# Editing a nanobody against cytochrome c

The target is cytochrome c from Rhodocyclales, possibly a single domain of it.

Target sequence: MKKKLAHLALAAVLAGSAFTASGAVDEDFMRNVEDTFKSADSAIGLKDAKTATADARELEKMFKEVVDHYVKKGDAEEGVKLSEKSIALSTKIVTTVAANDFDSAAAASAELGRACKTCHNVYKQD

Starting nanobody, numbered sequentially along the chain: QVQLVETGGGLVQPGGSLRLSCTASGFTDPIPFATWYRQAPGKQRELVAVILIDDDSTNYTDSVRGRFTISRDNTKNMVYLQMNSLKPEDTAVYYCNVNADDSWGQGTQVTVSS

Predicted structure:
């Protein structure tokens, strides 16, 4: 007598939300960039090194996604250059805050604000 | 004053490989990223590849993804572009840039011709 063994494979697919960092560059993303910049700029003015550093690190990540957006678009050199400049300025905020040089951090933040405005305008031309 | 020197260009057959090097000097601040650009005759300069120095994350334009690899050597202040499976469309002068300033080297010519 051959008994058929029924294999019940209990595939418990734990739907752990793998939060994909898709980072689609849209209006909500750009608003979040602007809000994060305003937070960093305010923190620099208050000499809040912890907040300024955290926000500037977040800005670095956000502007990397903006670079990726314009790299994939393929004909947006202005957007690529502006987003690269924005990365460099965000990193300068991190390094100058670490050196307790809030005057230089404020100068970098002011330049970043101008680059953000210009980058936002290039984005809207899509 | 920032100075950039690109080397490693040349003439190569389609399907061939080249490795470009970029030497950067004159910096007083940490370099946050390194970027390769290229410019073909009569065309706009375009981005090729970016590396972020703090975590070595990379990004590439679609036309080179999977064929080109950007990398660096912390100990020598060097940035590289390994170019494999070269196509005639890759023919251009290649430039490196660090810290997104307007300092540019002379570039290095890459010519892919059968």
């Amino acid at each position: 007598m051959k008994k058929k063994l029924a294999h019940l494979a209990l595939a418990a697919v734990l739907a752990g939300s793998a939060f994909t960092a898709s980072g689609a560059v849209d209006e909500d993303f750009m608003r979040n960039v602007e809000d994060t910049f305003k937070s960093a700029d305010s923190a620099i003015g208050l000499k809040d090194a912890k907040t300024a550093t955290a926000d500037a690190r977040e800005l670095e990540k956000m502007f990397k996604e903006v670079v990726d957006h314009y790299v994939k678009k393929g004909d947006a050199e202005e957007g690529v250059k502006l987003s690269e400049k924005s990365i460099a300025l965000s990193t300068k905020i991190v390094t100058t805050v670490a050196a307790n040089d809030f005057d230089s951090a404020a100068a970098a933040s002011a330049e970043l604000g101008r680059a953000c405005k210009t980058c936002h305008n290039v984005y809207k031309q899509d | 004053q920032v100075q950039l020197v690109e080397t490693g260009g040349g003439l190569v057959q389609p399907g061939g490989s080249l490795r470009l090097s970029c030497t950067a000097s004159g910096f007083t601040d940490p370099i946050p990223f390194a970027t390769w650009y290229r410019q073909a005759p009569g065309k706009q300069r375009e981005l090729v590849a970016v590396i972020l120095i703090d975590d070595d994350s990379t990004n590439y334009t679609d036309s080179v993804r999977g064929r080109f690899t950007i990398s660096r050597d912390n100990t020598k202040n060097m940035v590289y572009l390994q170019m494999n499976s070269l196509k005639p469309e890759d023919t251009a002068v290649y430039y490196c840039n660090v810290n997104a300033d307007d300092s540019w080297g002379q570039g290095t010519q890459v010519t892919v011709s059968s």

All structures and outcomes here are computed predictions, not experimental measurements.

## Positions 52 and 33 of the nanobody

Q: What does L52Y, in CDR2, do to the starting design?

A: The variant is predicted to bind more tightly and becomes the working design. With Leu52 the nanobody has no reliable placement on the target, whereas Tyr52 rests against the target's Lys64. A broad ring plausibly suits the long hydrocarbon stem of a lysine.

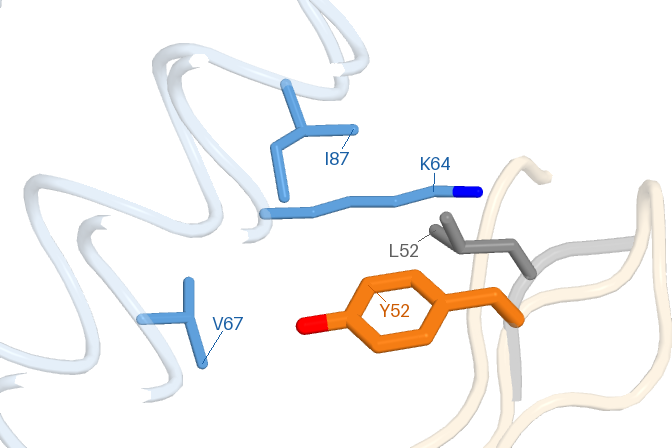
L52Y near the target's Lys64, Val67 and Ile87, with the old side chain gray, the new one orange and target residues blue. Here and below, any dashes link polar atoms that lie close in one sampled model; the text goes by what most predictions agree on, which may be fewer bonds.

Q: How does F33W, in CDR1, compare?

A: It scores far below the working design. Phe33 lies against the target's Glu84 and Ile87, but with tryptophan the complex can no longer be modelled with confidence. The double ring may be too large for this spot.

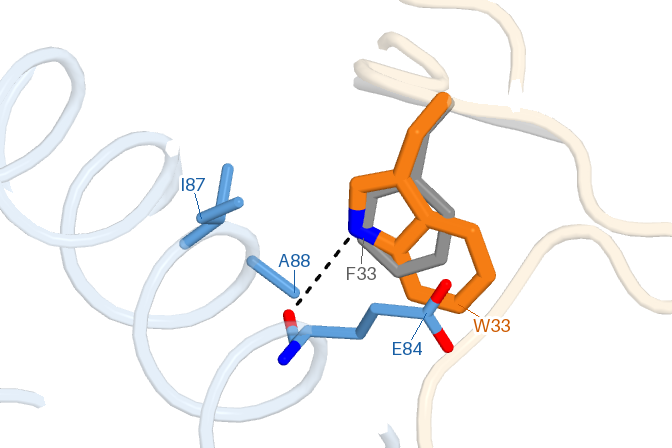
F33W with the target's Glu84, Ile87 and Ala88.

Q: And F33Y, at the same position?

A: Predicted binding is about the same, and Phe33 stays. Tyr33 still meets the target's Glu84 but not Ile87, while the nanobody's Leu47 and Ala100 lose touch with the target's Val80 and Glu84, respectively. The added hydroxyl seems tolerated, without finding a partner.

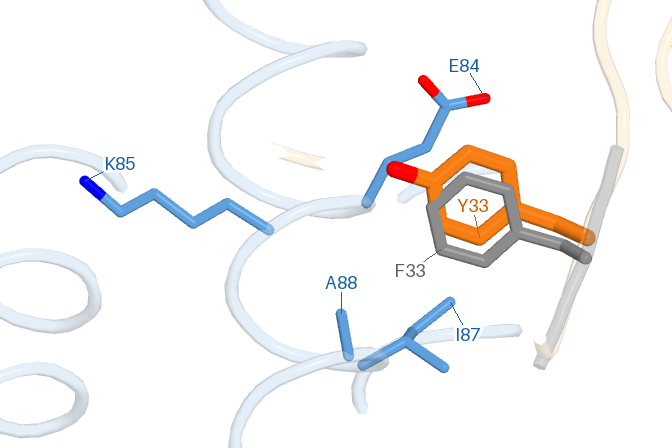
F33Y with the target's Glu84, Lys85, Ile87 and Ala88.

## Across the three CDR loops

Q: What follows from A100D/D102Y, both in CDR3?

A: The pair is expected to hurt and is dropped. Beforehand, Ala100 sits against the target's Glu84 and Lys85, and Asp102 forms a salt bridge with its Lys81. The variant has no dependable pose. Placing an acid near Glu84 and removing the bridge are both possible causes.

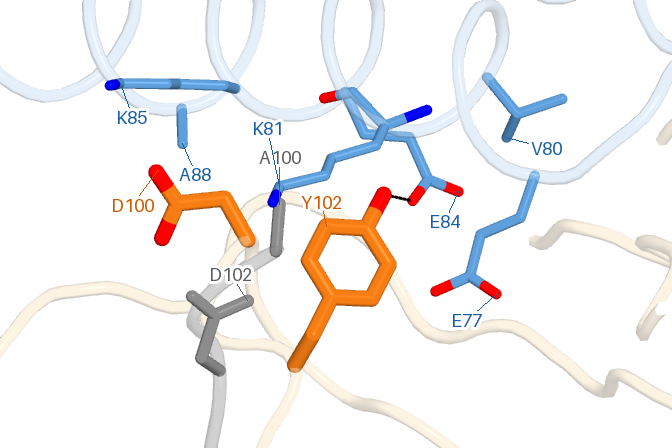
A100D/D102Y with target residues including Lys81, Glu84 and Lys85.

Q: How does P32L/T35R fare in CDR1?

A: This is a much poorer predicted binder. In the working design, Pro32 touches the target's Ile87 and Thr35 hydrogen-bonds to its Glu84; the variant's placement is uncertain. Arginine could in principle pair with glutamate, but either larger side chain may crowd the target's helix.

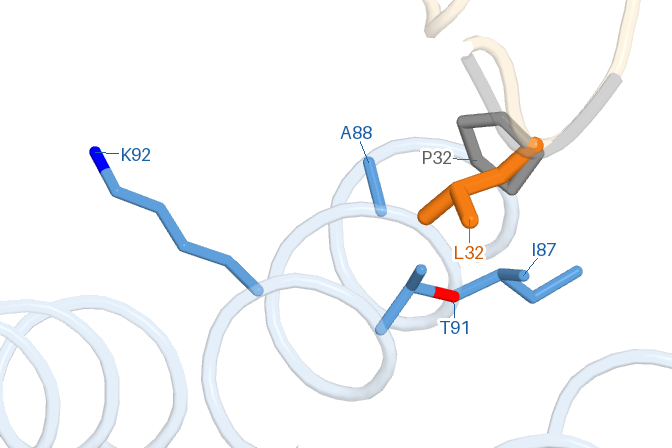
P32L, with the variant laid onto the earlier design's pose, beside the target's Ile87, Ala88, Thr91 and Lys92.

Q: What is the effect of D55L, in CDR2?

A: The variant is predicted to bind more weakly. Asp55 makes a salt bridge with the target's Lys64, and with leucine no convincing arrangement emerges. The lost bridge need not be the cause, since a greasy side chain may simply suit this polar loop poorly.

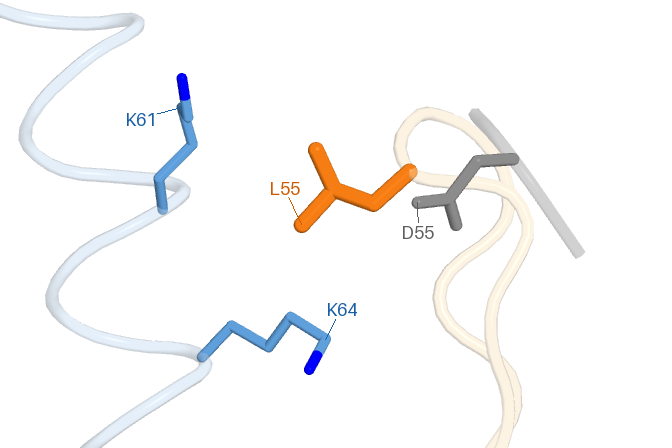
D55L with the target's Lys61 and Lys64.

Q: What about P30S/V50Y, spanning CDR1 and CDR2?

A: It scores below the working design. Pro30 had leaned on the target's Thr95 and Val50 had only grazed its Glu84, and now the pose is in doubt. Serine may loosen the loop, or tyrosine may lack room; the pair cannot tell these apart.

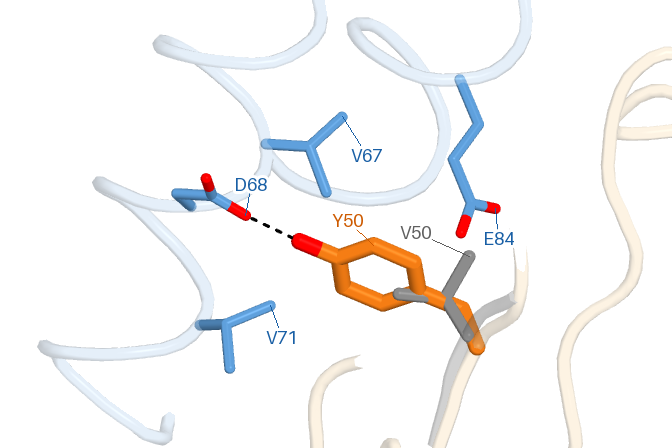
V50Y with the target's Val67, Asp68, Val71 and Glu84.

Q: What does F33V do in CDR1?

A: It is expected to help, and it is carried forward. Val33 keeps phenylalanine's contact with the target's Glu84 but gives up Ile87. The nanobody's Ala100 also reaches the target's Lys81, while Pro30 leaves the target's Thr95. With tryptophan scoring far below phenylalanine and tyrosine level with it, a compact side chain seems to fit best here.

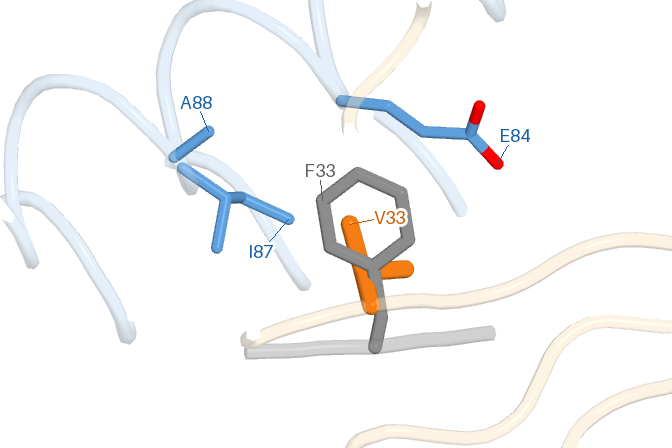
F33V with the target's Glu84, Ile87 and Ala88.

Q: How does D55T/D101G, in CDR2 and CDR3, compare?

A: It is a better predicted binder, and both edits join the working design. Thr55 has no steady target partner in place of Asp55's bridge to Lys64, and position 101 just brushes the target's Lys81 before and after. The nanobody's Asp102 also loses its bridge to that lysine, but Arg45 and Val50 now meet the target's Glu77 and Val67, respectively.

Both salt bridges are therefore dispensable in this setting. Shedding negative charge near an acid-rich surface may help, though neither edit can be credited alone.

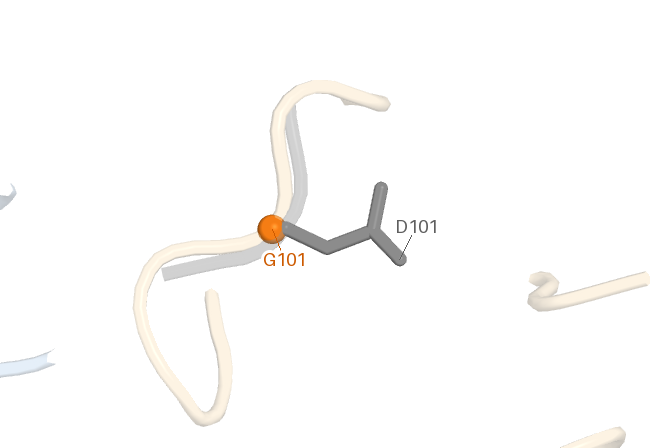
D101G, with no target residue close enough to be drawn.

## The CDR1 and CDR2 surface

Q: What happens with P32I/Y52L?

A: The variant is predicted to bind far more weakly. In the working design, Pro32 nestles against the target's Ile87, Ala88 and Thr91. Tyr52 covers the target's Lys64, Val67 and Asp68, and hydrogen-bonds to Asp68 and the Lys64 backbone.

The variant has no trustworthy pose, like the starting design that also carried Leu52. Leucine's side chain cannot make those hydrogen bonds, although isoleucine's bulk may contribute too.

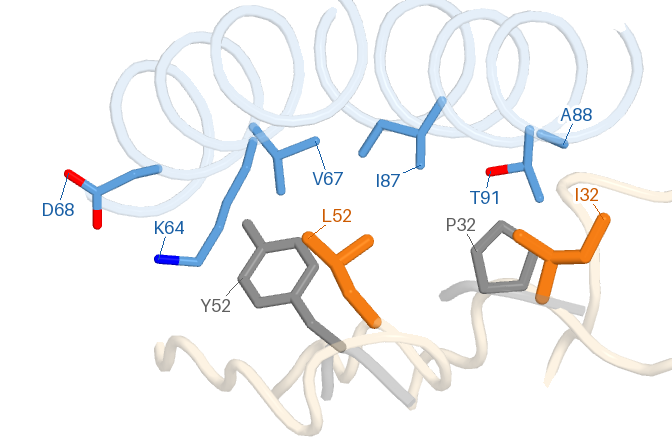
P32I/Y52L with the target's Lys64, Val67, Asp68, Ile87, Ala88 and Thr91.

Q: What does N59S change in CDR2?

A: It is expected to hurt, so Asn59 stays. Asparagine hydrogen-bonds to the target's Asp68 and rests on its Val71, while serine hardly reaches either and is probably too short. The nanobody's Asp29, Pro30 and Arg45 also lose their packing against the target's Lys92, Thr91 and Glu77, respectively.

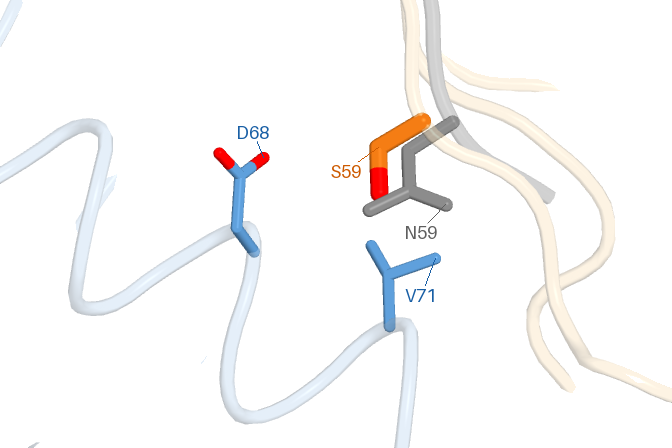
N59S with the target's Asp68 and Val71.

Q: How does V50L/D54Y, also in CDR2, fare?

A: It scores far below the working design. Leu50 touches the target's Val71 where Val50 touched Val67. Tyr54 gives up Asp54's salt bridge to the target's Lys64 for a glancing contact with its Thr91. The nanobody's Pro32 and Tyr52 stop packing against the target's Thr91 and Asp68, respectively, suggesting that one or both edits shift the fit.

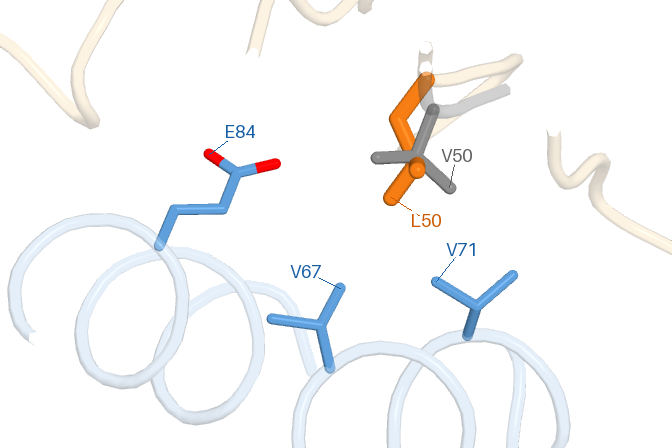
V50L with the target's Val67, Val71 and Glu84.

Q: What comes of P32A/T35S, in CDR1?

A: The variant is predicted to bind much more tightly and becomes the working design. Of proline's three target partners, Ala32 retains only Thr91. Ser35 keeps threonine's hydrogen bond to the target's Glu84 without pressing against it. The nanobody's Tyr37 gains a hydrogen bond to that glutamate and Tyr52 reaches the target's Ile87, while Pro30 leaves the target's Thr91.

Smaller side chains may let the surfaces settle together, which fits the poor predictions for variants with larger residues here. The share due to each edit is unknown.

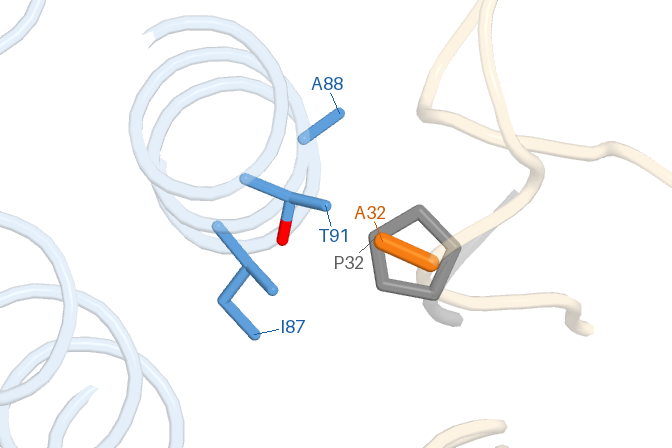
P32A with the target's Ile87, Ala88 and Thr91.

Q: What does T58A do in CDR2?

A: It scores about level with the working design and is not kept. Neither threonine nor alanine makes a lasting target contact here, which is consistent with the lack of change.

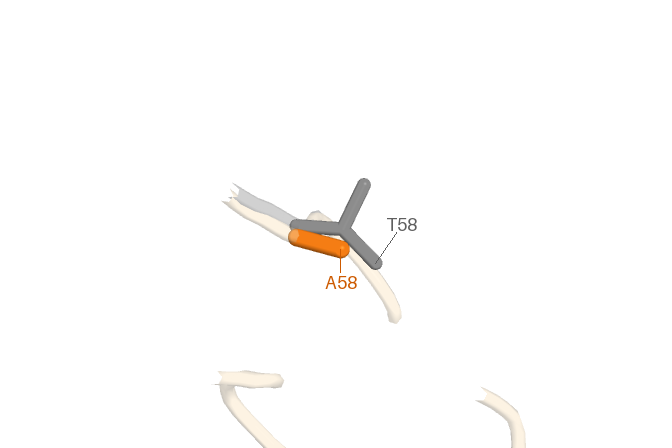
T58A, with no target residue close enough to be drawn.

## CDR2 and CDR3

Q: How does Y52R/G101W compare?

A: It is a poorer predicted binder. Arg52 forms a salt bridge with the target's Glu60, replacing tyrosine's hydrogen bonds and its packing against the target's Lys64, Val67, Asp68 and Ile87. Position 101 keeps a backbone hydrogen bond to the target's Lys81 with either residue.

The nanobody's Gln44 gains contact with the target's Ala76, and Ser57 hydrogen-bonds to the target's Lys64 as Asp54 loses its bridge there. Losing the tyrosine is the likelier cause, though tryptophan is not tested alone.

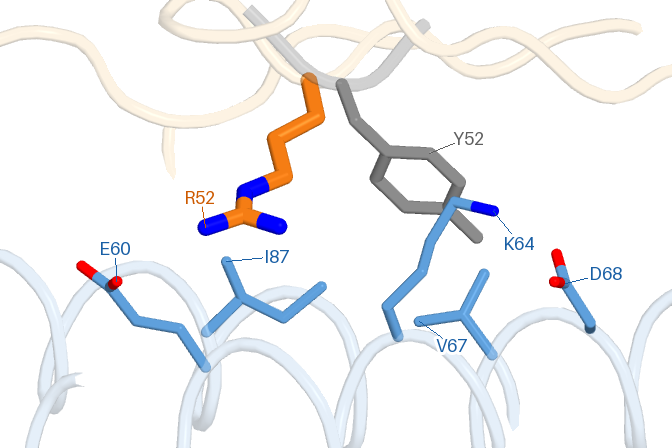
Y52R with the target's Glu60, Lys64, Val67, Asp68 and Ile87.

Q: What does A100D do by itself in CDR3?

A: It is predicted to bind more weakly, so Ala100 stays. Alanine tucks against the target's Lys81, Glu84 and Lys85, whereas aspartate only skims Lys85. The nanobody's Tyr37 also loses contact with the target's Glu77. Despite the two lysines nearby, an acid appears unwelcome, perhaps because Glu84 repels it.

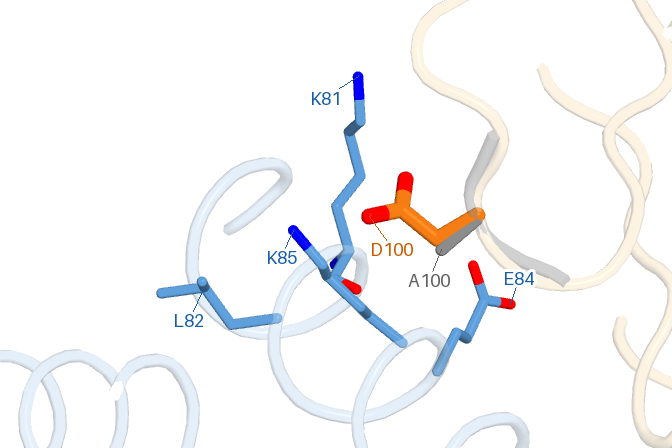
A100D with the target's Lys81, Leu82, Glu84 and Lys85.

## The whole interface

The best design carries P32A/F33V/T35S/L52Y/D55T/D101G. It scores far above the start, and its interface is modelled with confidence.

Final sequence: QVQLVETGGGLVQPGGSLRLSCTASGFTDPIAVASWYRQAPGKQRELVAVIYIDTDSTNYTDSVRGRFTISRDNTKNMVYLQMNSLKPEDTAVYYCNVNAGDSWGQGTQVTVSS

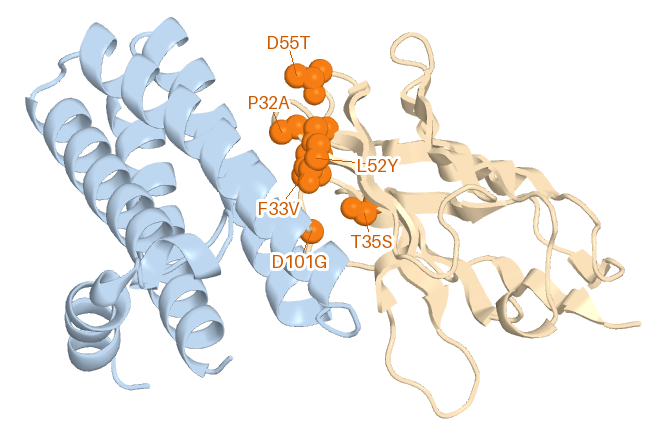
The final complex, with the target pale blue, the nanobody pale orange and side chains that differ from the start as orange spheres.

On the target's helical face around Lys64, Val67 and Asp68, the predictions favor a ring that also donates hydrogen bonds, supplied by the nanobody's Tyr52. Beside it, the nanobody's Asn59 has the reach to bond with the target's Asp68, Val50 meets the target's Val67, and Asp54 pairs with the target's Lys64, despite lying near its like-charged Glu60.

Along the target's stretch from Lys81 to Thr91, they favor small nanobody side chains: Ala32, Val33, Ser35 and Ala100. The hydroxyls of the nanobody's Ser35 and Tyr37 bond to the target's Glu84, and the Gly101 backbone bonds to its Lys81. Further modelled support, not tested by edits, comes from the nanobody's Asp29 and Arg45, which pair with the target's Lys92 and Glu77, and from Leu47 against the target's Val71 and Val80.

At nanobody positions, the predictions argue against tryptophan at 33, leucine at 55, serine at 59, aspartate at 100 and giving up Tyr52. Added bulk at 32, 35 and 50 is also suspect, though tested only in paired edits. Overall, they favor compact shape and well-placed hydrogen bonds over keeping every salt bridge.